# Recognizing an aromatic surface with charged neighbors

A surface that mixes oily and charged groups asks a binder to bury the first without stranding the second away from water. The site studied here, on an IrrE N-terminal-like domain-containing protein from Methylobacterium, was largely helical, with phenylalanines, tryptophans and leucines lying among several arginines.

Target sequence: MPESIIVRSTNDFTIFLPSVTSVVRDRFTIAHELGHLFLHYAMIVRNFPGAMMIATRWVKEDNDDLKRAEWEANWFAAAFLMPAAKFKKCLEENDGHVNVVAVQFGVSPKAAEVRAQSLGLFVYA

Starting minibinder, 71 residues: MSFPSSADLAVIQSFFKALVSSRRDSEDRSKVLEEVRAYFADEDLSPRAREIIERLLEAFEEALERMRRRR

Folding the sequences together gives this model.
């Protein structure tokens, strides 16, 4: 069962998580689905009041617009979980040791590494 | 920060409602964000609720900037 969000109205949304996951993955999945809610659904509902949105399936690899939407949701998730100012301060205080920083923000080391690179920050090699 | 508690989800829902209820300038997400920021600036929020709102605003703003710079 893929991770998904169903938005029935402005007061009613549900985020679906797989039955077997980790806390770190669940937090990122929730933040990712919030990205869809805020970046994508909000635009739809403002123009079409009462619209529903369902993102309940895997994105097909040959659709550039859907791939872009997924990338945007991932960017939102990273920014929400690892706010730039706090993340930069923590990474500097830990001399670029991204594994230590990842634990403090509750994300995977890879997610923290990608975040550091996206912000142009030093990462200990 | 631990995330999400049920109290956190209520704050997230409030942010979503403010976002949807702003002016109908759907083409200028930056103006929508400014309106939402102003709305919460006047609210009496708990420290945790304010932190969550600020993180949502910052994440949304960062994502919008990235969207404008792509292609």
């Amino acid at each position: 069962m893929p991770e998904s969000i169903i938005v029935r109205s402005t007061n009613d949304f549900t985020i679906f998580l797989p039955s077997v996951t980790s806390v770190v993955r669940d937090r990122f999945t929730i933040a990712h689905e919030l990205g869809h809610l805020f970046l994508h659904y909000a635009m739809i509902v403002r123009n079409f009041p009462g619209a529903m949105m369902i993102a309940t399936r895997w994105v097909k690899e040959d659709n550039d617009d859907l791939k872009r939407a997924e990338w945007e949701a991932n960017w939102f998730a990273a920014a929400f979980l690892m706010p730039a100012a706090k993340f930069k301060k923590c990474l500097e205080e830990n001399d670029g040791h991204v594994n230590v920083v990842a634990v403090q923000f509750g994300v995977s080391p890879k997610a923290a590494e990608v975040r550091a690179q996206s912000l142009g920050l030093f990462v200990y090699a | 920060m631990s995330f999400p508690s049920s109290a956190d989800l209520a704050v997230i829902q409030s942010f979503f409602k403010a976002l949807v209820s702003s002016r109908r300038d759907s083409e200028d997400r930056s103006k929508v964000l400014e309106e939402v920021r102003a709305y919460f600036a006047d609210e009496d929020l708990s420290p945790r609720a304010r932190e969550i709102i600020e993180r949502l605003l910052e994440a949304f703003e960062e994502a919008l900037e990235r969207m404008r710079r792509r292609r």

All structures and binding effects described here came from computation rather than measurement. Each variant was made from, and compared with, the parent sequence, meaning the best design up to that point. Replacements always refer to the binder.

## The third helix and the tail

Glu62Ile replaced a glutamate that touched the target's Trp75 and Ala79, hydrogen-bonded to Trp75 and formed a salt bridge with Arg115. With this replacement, the binder was predicted to grip the target less well. Isoleucine kept only the Ala79 contact, suggesting that a hydrocarbon could not make up for the lost polar pairings.

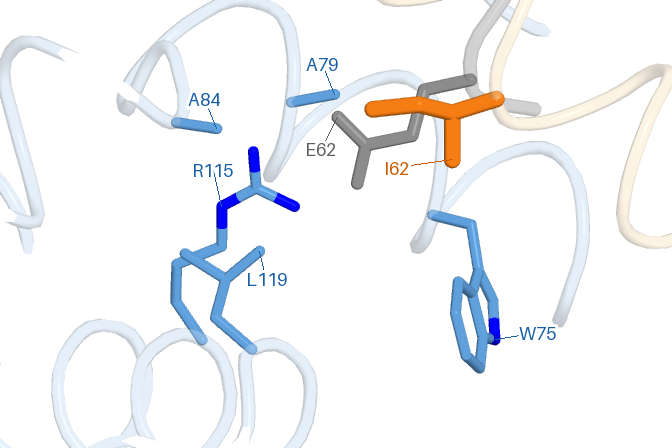
Glu62Ile near target Trp75, Ala79 and Arg115, with the old side chain gray, the new one orange and target residues blue. These views use one predicted model apiece and draw its polar contacts as dashes; the discussion ignores those that don't recur across predictions.

Arg66Met changed a residue lying against the target's Trp71 and Trp75. It improved the computed affinity and entered the parent sequence. Methionine rested on Trp75, while small contacts shifted elsewhere. A neutral side chain was probably easier to bury here than a cation, especially on a target with arginines of its own nearby.

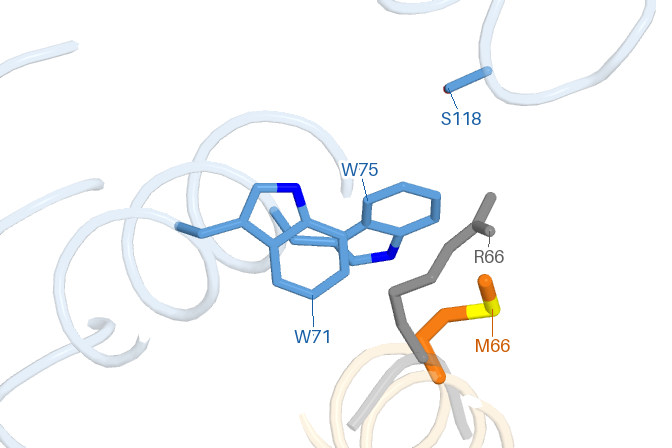
Arg66Met beside target Trp71 and Trp75.

Arg71Gln altered the binder's last residue, which only grazed the target's Arg68. It likely left complex formation unaffected and was not kept. Glutamine found no lasting partner, as might be expected of a loose chain end.

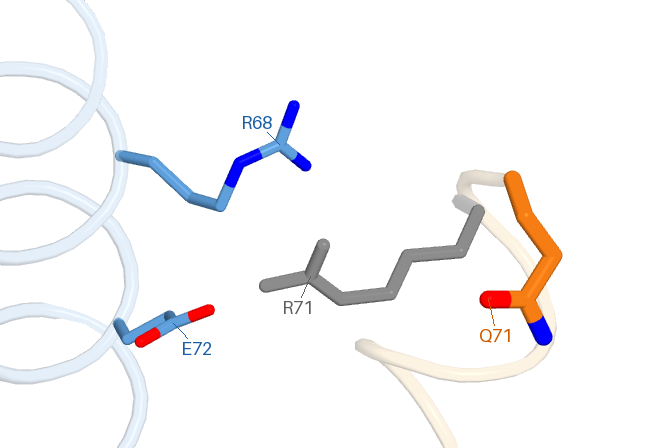
Arg71Gln near target Arg68 and Glu72.

Arg55Gln replaced an arginine resting on the target's Phe80. The modelled complex was about as tight as that of the parent sequence, which stayed unchanged. Glutamine touched Phe80 and Pro83 and hydrogen-bonded to the Phe80 backbone, without evident benefit.

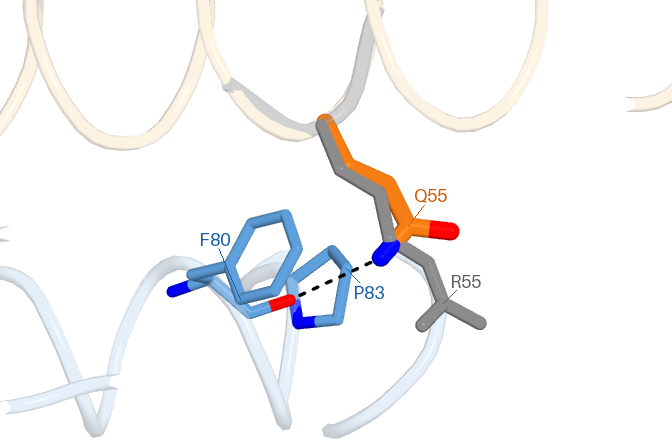
Arg55Gln beside target Phe80 and Pro83.

## The first helix and the turn into the second

Phe16Asn + Glu27Pro + Arg55Gln + Arg71Gln came next. Binder Phe16 had touched the target's Thr10, Leu37, Phe38 and Ala42, Glu27 had no steady partner, and the arginines sat as before. The model expected binding to rise, and all four replacements were carried forward.

Asn16 hydrogen-bonded to the backbone of target Thr10 while still touching Leu37 and Phe38, and Pro27 settled against target Arg46. Gln55 again bonded to the Phe80 backbone, and Gln71 merely brushed Arg68. Since each glutamine had been neutral alone, the gain plausibly came from the asparagine's hydrogen bond or a proline-stiffened loop, but neither was tested separately.

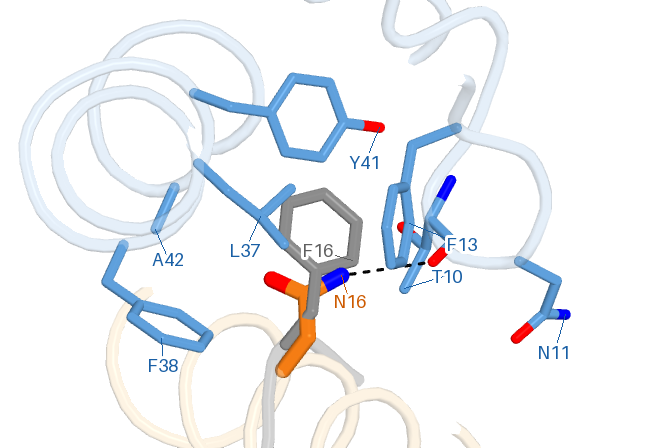
Phe16Asn among target Thr10, Leu37, Phe38 and Ala42.

Arg23Phe changed a residue that touched the target's Ala42 and shared a backbone hydrogen bond with Arg46. Against the parent sequence, the variant ranked higher for predicted binding and took its place. Phenylalanine preserved both interactions and also reached target Met43. The ring probably covered this nonpolar patch better, while removing a positive charge from beside Arg46.

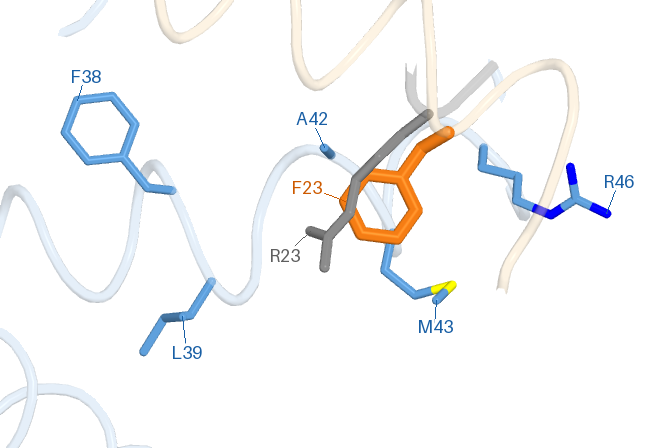
Arg23Phe beside target Ala42, Met43 and Arg46.

Arg29Tyr replaced a second-helix residue that only skimmed the target's Leu39 and Met43. With it, the modelled grip was about the same, and it was not retained. Tyrosine leaned on both residues and hydrogen-bonded to the Leu39 backbone, so added contact did not guarantee a gain.

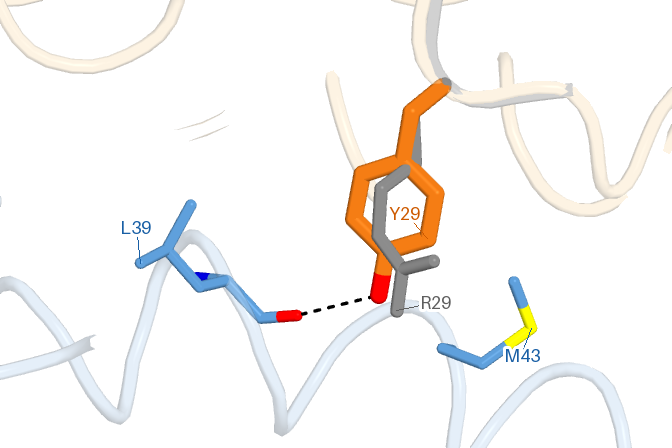
Arg29Tyr beside target Leu39 and Met43.

Arg29Phe replaced the same lightly engaged arginine. It weakened the predicted affinity and was dropped. The ring touched only target Met43, and binder Asn16 lost contact with Phe38. Tyrosine's hydroxyl may have offset a cost of placing a ring here, something phenylalanine could not do.

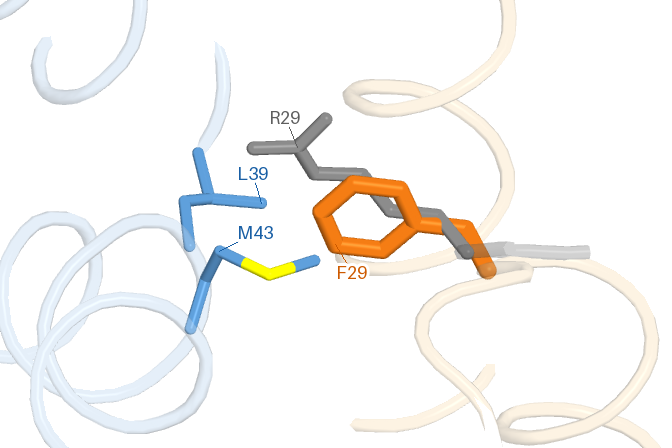
Arg29Phe near target Leu39 and Met43.

## The aromatic patch and its rim

Pro4Ile + Pro27Val + Leu56Phe + Ala63Glu changed four nonpolar contacts. On the target, Pro4 had touched Phe80; Pro27, Met43 and Arg46; Leu56, Phe38 and Phe80; and Ala63, Leu39 and Phe76. The combination was predicted to disfavor complex formation strongly and was discarded.

Ile4 moved to target Ile30, Val27 lost its partners, and Phe56 added Phe76. Glu63 lay against Trp75 and Ala79 and paired with Arg115, the former neighborhood of binder Glu62. This suggested that the helix had shifted to avoid burying a carboxylate, although no single replacement could be blamed.

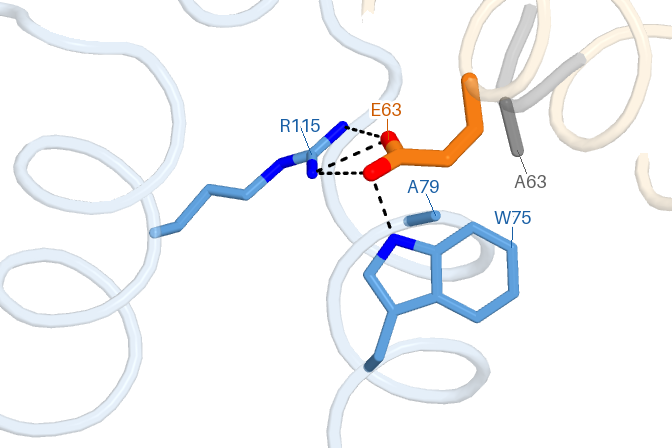
Ala63Glu near target Trp75, Ala79 and Arg115, with the old binder laid onto the new pose.

Lys17Met + Pro27Ile + Glu62Gln + Met67Val replaced residues that met, respectively, the target's Thr10, Met43 and Arg46, Trp75 with Ala79 and Arg115, and Glu72. The computed complex was far less tight, and the parent sequence stood. Met17 and Ile27 kept their partners, but Val67 left Glu72 and barely reached Arg68. Gln62 lost the bond to Trp75 and offered Arg115 a hydrogen bond in place of a salt bridge. As with Glu62Ile, the missing carboxylate probably contributed, though here it was not isolated.

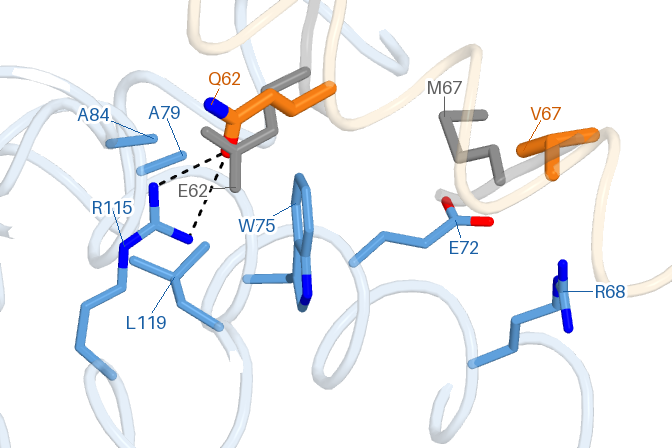
Glu62Gln + Met67Val near target Arg68, Glu72, Trp75, Ala79 and Arg115.

Arg24Lys changed a residue sharing a backbone hydrogen bond with the target's Arg46. The model expected binding to hold, and arginine stayed. Lysine made only glancing contact, implying that the bond contributed little.

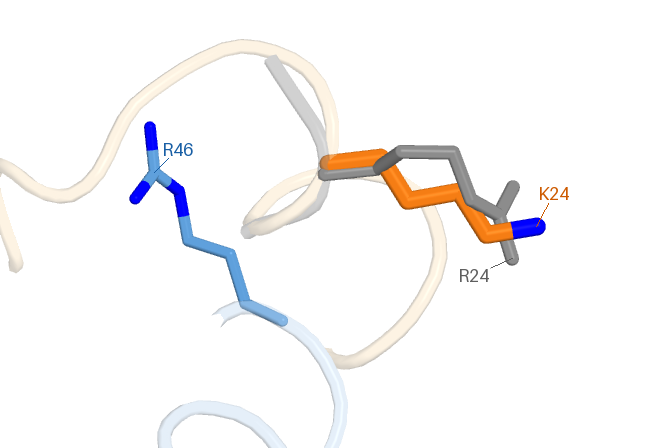
Arg24Lys near target Arg46.

Met1Glu replaced the binder's first residue, which lay on the target's Lys86 and Phe105. The variant ranked level with the parent sequence in predicted binding and was set aside. Glutamate made no steady contact, so the methionine's packing appeared dispensable.

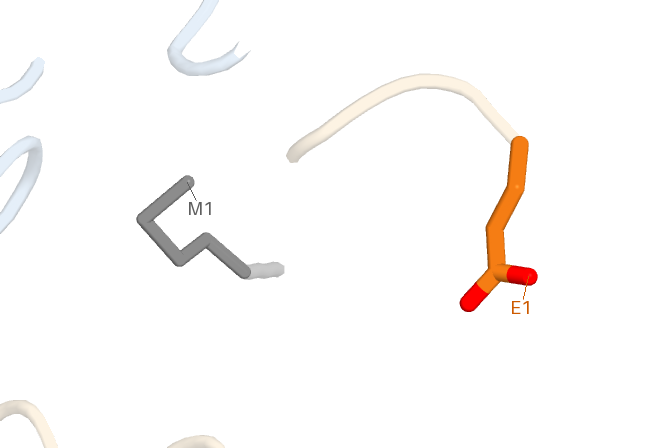
Met1Glu, with the old binder laid onto the new pose and no target residue close enough to be drawn.

Phe3Tyr + Ser26Ala + Glu58Leu + Phe60Arg involved two packed rings and two marginal residues. Phe3 had touched the target's Arg27, Ile30, Phe80 and Leu81, and Phe60 its Phe38 and Leu39; Ser26 grazed Arg46, and Glu58 grazed Pro83 and Ala84. With these replacements, the predicted grip worsened, and none was kept.

Tyr3 hydrogen-bonded to target Asp26 and kept Ile30, but left Phe80 and Leu81. Arg60 touched Phe38 and Phe76 and bonded to the Phe38 backbone, while Ala26 and Leu58 made no steady contact. The new hydrogen bonds probably did not repay the cost of polar groups among nonpolar neighbors, but the individual effects were unresolved.

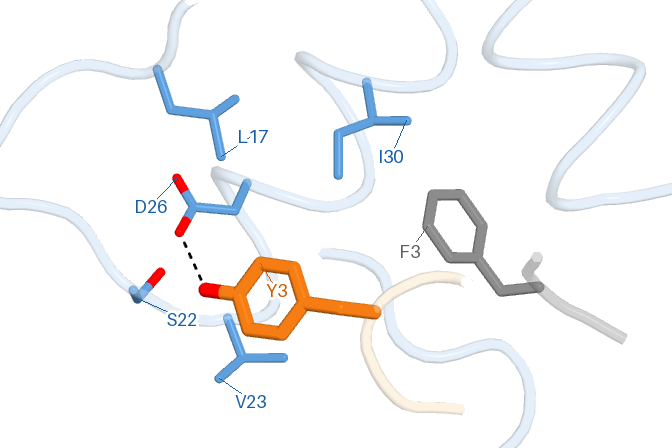
Phe3Tyr near target Val23, Asp26 and Ile30, with the old binder laid onto the new pose.

Glu58Gln changed only the glutamate at the fringe of target Pro83 and Ala84. It left the computed affinity essentially as it was and was not adopted. Glutamine touched Pro83 and hydrogen-bonded to the Ala79 backbone, perhaps merely exchanging one bond with water for one with protein.

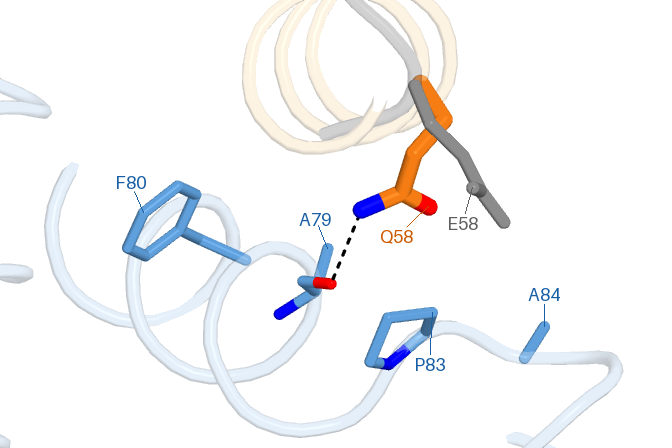
Glu58Gln beside target Ala79, Pro83 and Ala84.

## The chain ends and the helical faces

Met1Arg + Ser6Asp + Leu33Gly + Arg70His followed. Met1 had rested on the target's Lys86 and Phe105, Ser6 and Leu33 had no steady partners, and Arg70 touched Trp71 near the like charge of Arg68. The set likely had little effect on complex formation and was not carried forward. His70 kept Trp71 and made a backbone hydrogen bond with Arg68, while the other three stayed off the target. Small gains and losses may have cancelled.

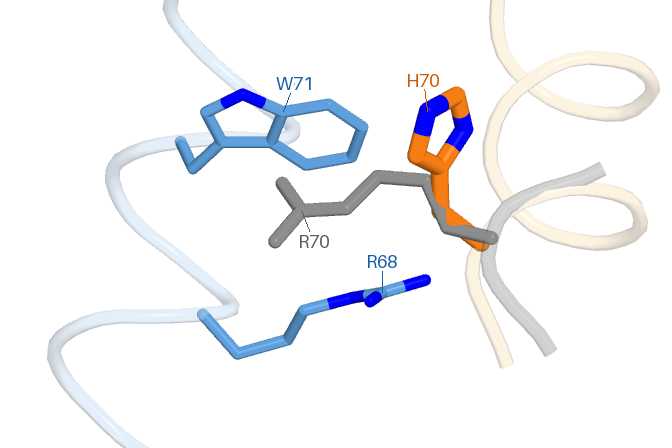
Arg70His beside target Arg68 and Trp71.

Met66Val shortened a side chain that now touched both Trp71 and Trp75 of the target. The modelled complex was as tight as before, and methionine remained. Valine reached both rings, supporting the inference that nonpolar character mattered more here than length.

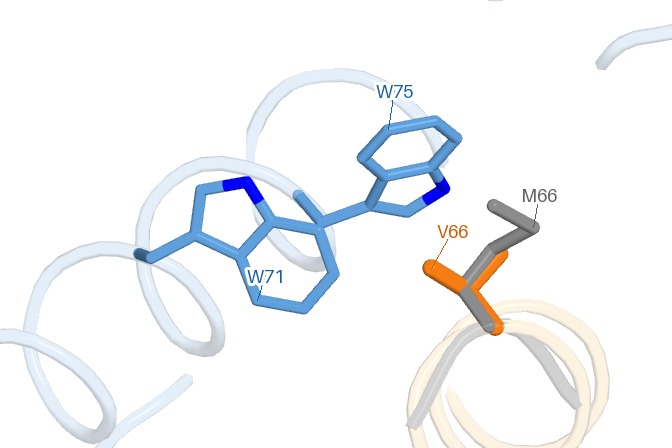
Met66Val beside target Trp71 and Trp75.

Phe15Leu + Asn16Leu + Asp25Trp + Ala59Met altered both contact helices. Phe15 had touched the target's Phe38, and Asn16 its Thr10 backbone, Leu37 and Phe38. Asp25 brushed Arg46, and Ala59 sat against Phe76, Ala79 and Phe80. The model expected binding to fall steeply, and the variant was rejected. No reliable bound arrangement emerged, so contacts could not explain the result. Crowding at position 59 and loss of the asparagine's hydrogen bond were possible causes.

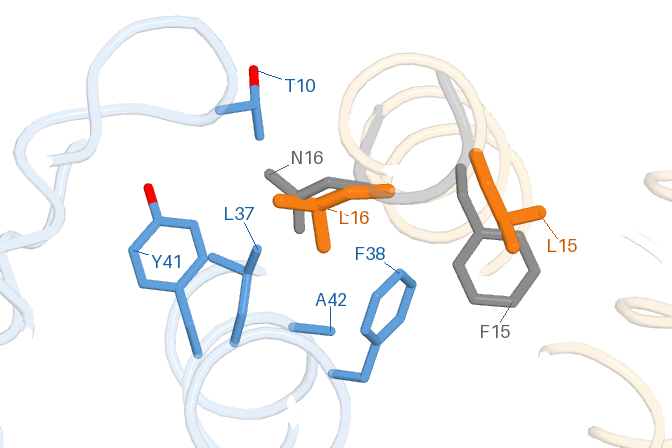
Asn16Leu + Phe15Leu near target Thr10, Leu37, Phe38 and Tyr41.

Ser26Thr + Ala59His + Arg70Lys + Gln71Val again replaced the alanine against target Phe76, Ala79 and Phe80. Ser26 had grazed target Arg46, Arg70 had touched Trp71, and Gln71 was free. This variant ranked far below the parent sequence in predicted binding and was abandoned.

His59 met Phe76, Phe80 and Pro83, while binder Phe3 and Gln55 lost interactions with Phe80. Lys70 left Trp71, and Thr26 and Val71 made only faint contact. A bulky residue at 59 may have wedged the surfaces apart, which would fit the methionine variant too, though neither isolated it.

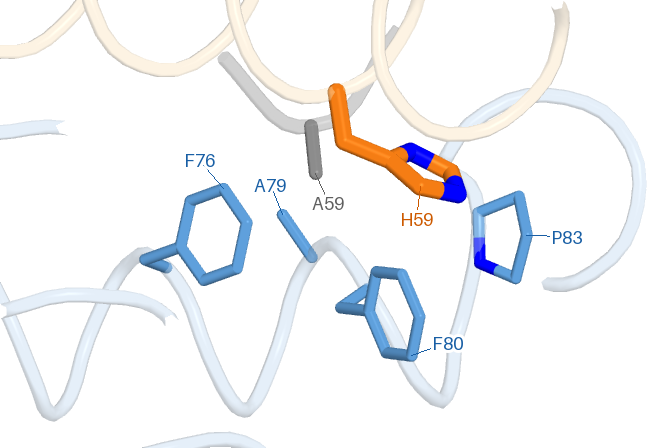
Ala59His among target Phe76, Ala79, Phe80 and Pro83.

Ser2Ile replaced a residue with no steady target contact. With it, the predicted grip was about the same, and serine was retained. Isoleucine brushed target Val23 and Arg27 while binder Phe3 left Phe80, apparently an even trade.

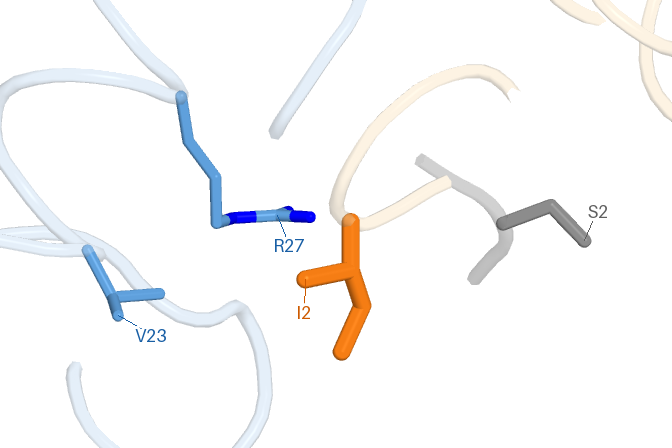
Ser2Ile near target Val23 and Arg27, with the old binder laid onto the new pose.

## The assembled interface

The best design carried Phe16Asn + Arg23Phe + Glu27Pro + Arg55Gln + Arg66Met + Arg71Gln. Its predicted binding was far better than that of the starting design, and its interface was modelled with confidence.

Final sequence: MSFPSSADLAVIQSFNKALVSSFRDSPDRSKVLEEVRAYFADEDLSPRAREIIEQLLEAFEEALEMMRRRQ

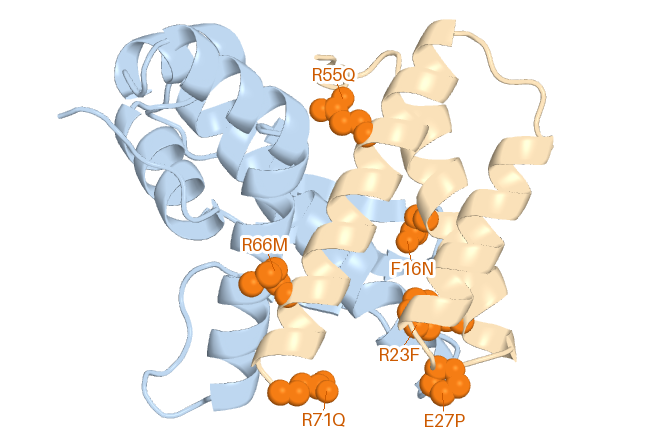
The final complex, with the target pale blue, the binder pale orange and side chains that differ from the start as orange spheres.

The predictions favored a nonpolar core spread over two binder helices. Ile12, Phe15, Leu19, Leu56 and Phe60 gathered around target Phe38, while the small Ala59 and Ala63 fitted against Phe76 and its neighbors. Binder Phe3 covered target Phe80 and Leu81, and Val20 lay by Tyr41 and Ala42. These assignments rested on modelled contacts and, for some, on combined replacements.

Single replacements gave firmer guidance. The predictions preferred phenylalanine to arginine at 23, over target Ala42 and Met43, and methionine or valine at 66, by the tryptophans. At 62 they favored glutamate, able to pair with both Trp75 and Arg115. Asn16 and Pro27 were supported only as part of a group.

The changes to avoid, by the same predictions, were loss of the carboxylate at 62 and phenylalanine at 29 and, less certainly, bulk at 59 or charge at 60 and 63. Extra hydrogen bonds at the rim and changes at the very ends of the chain brought no predicted gain on their own.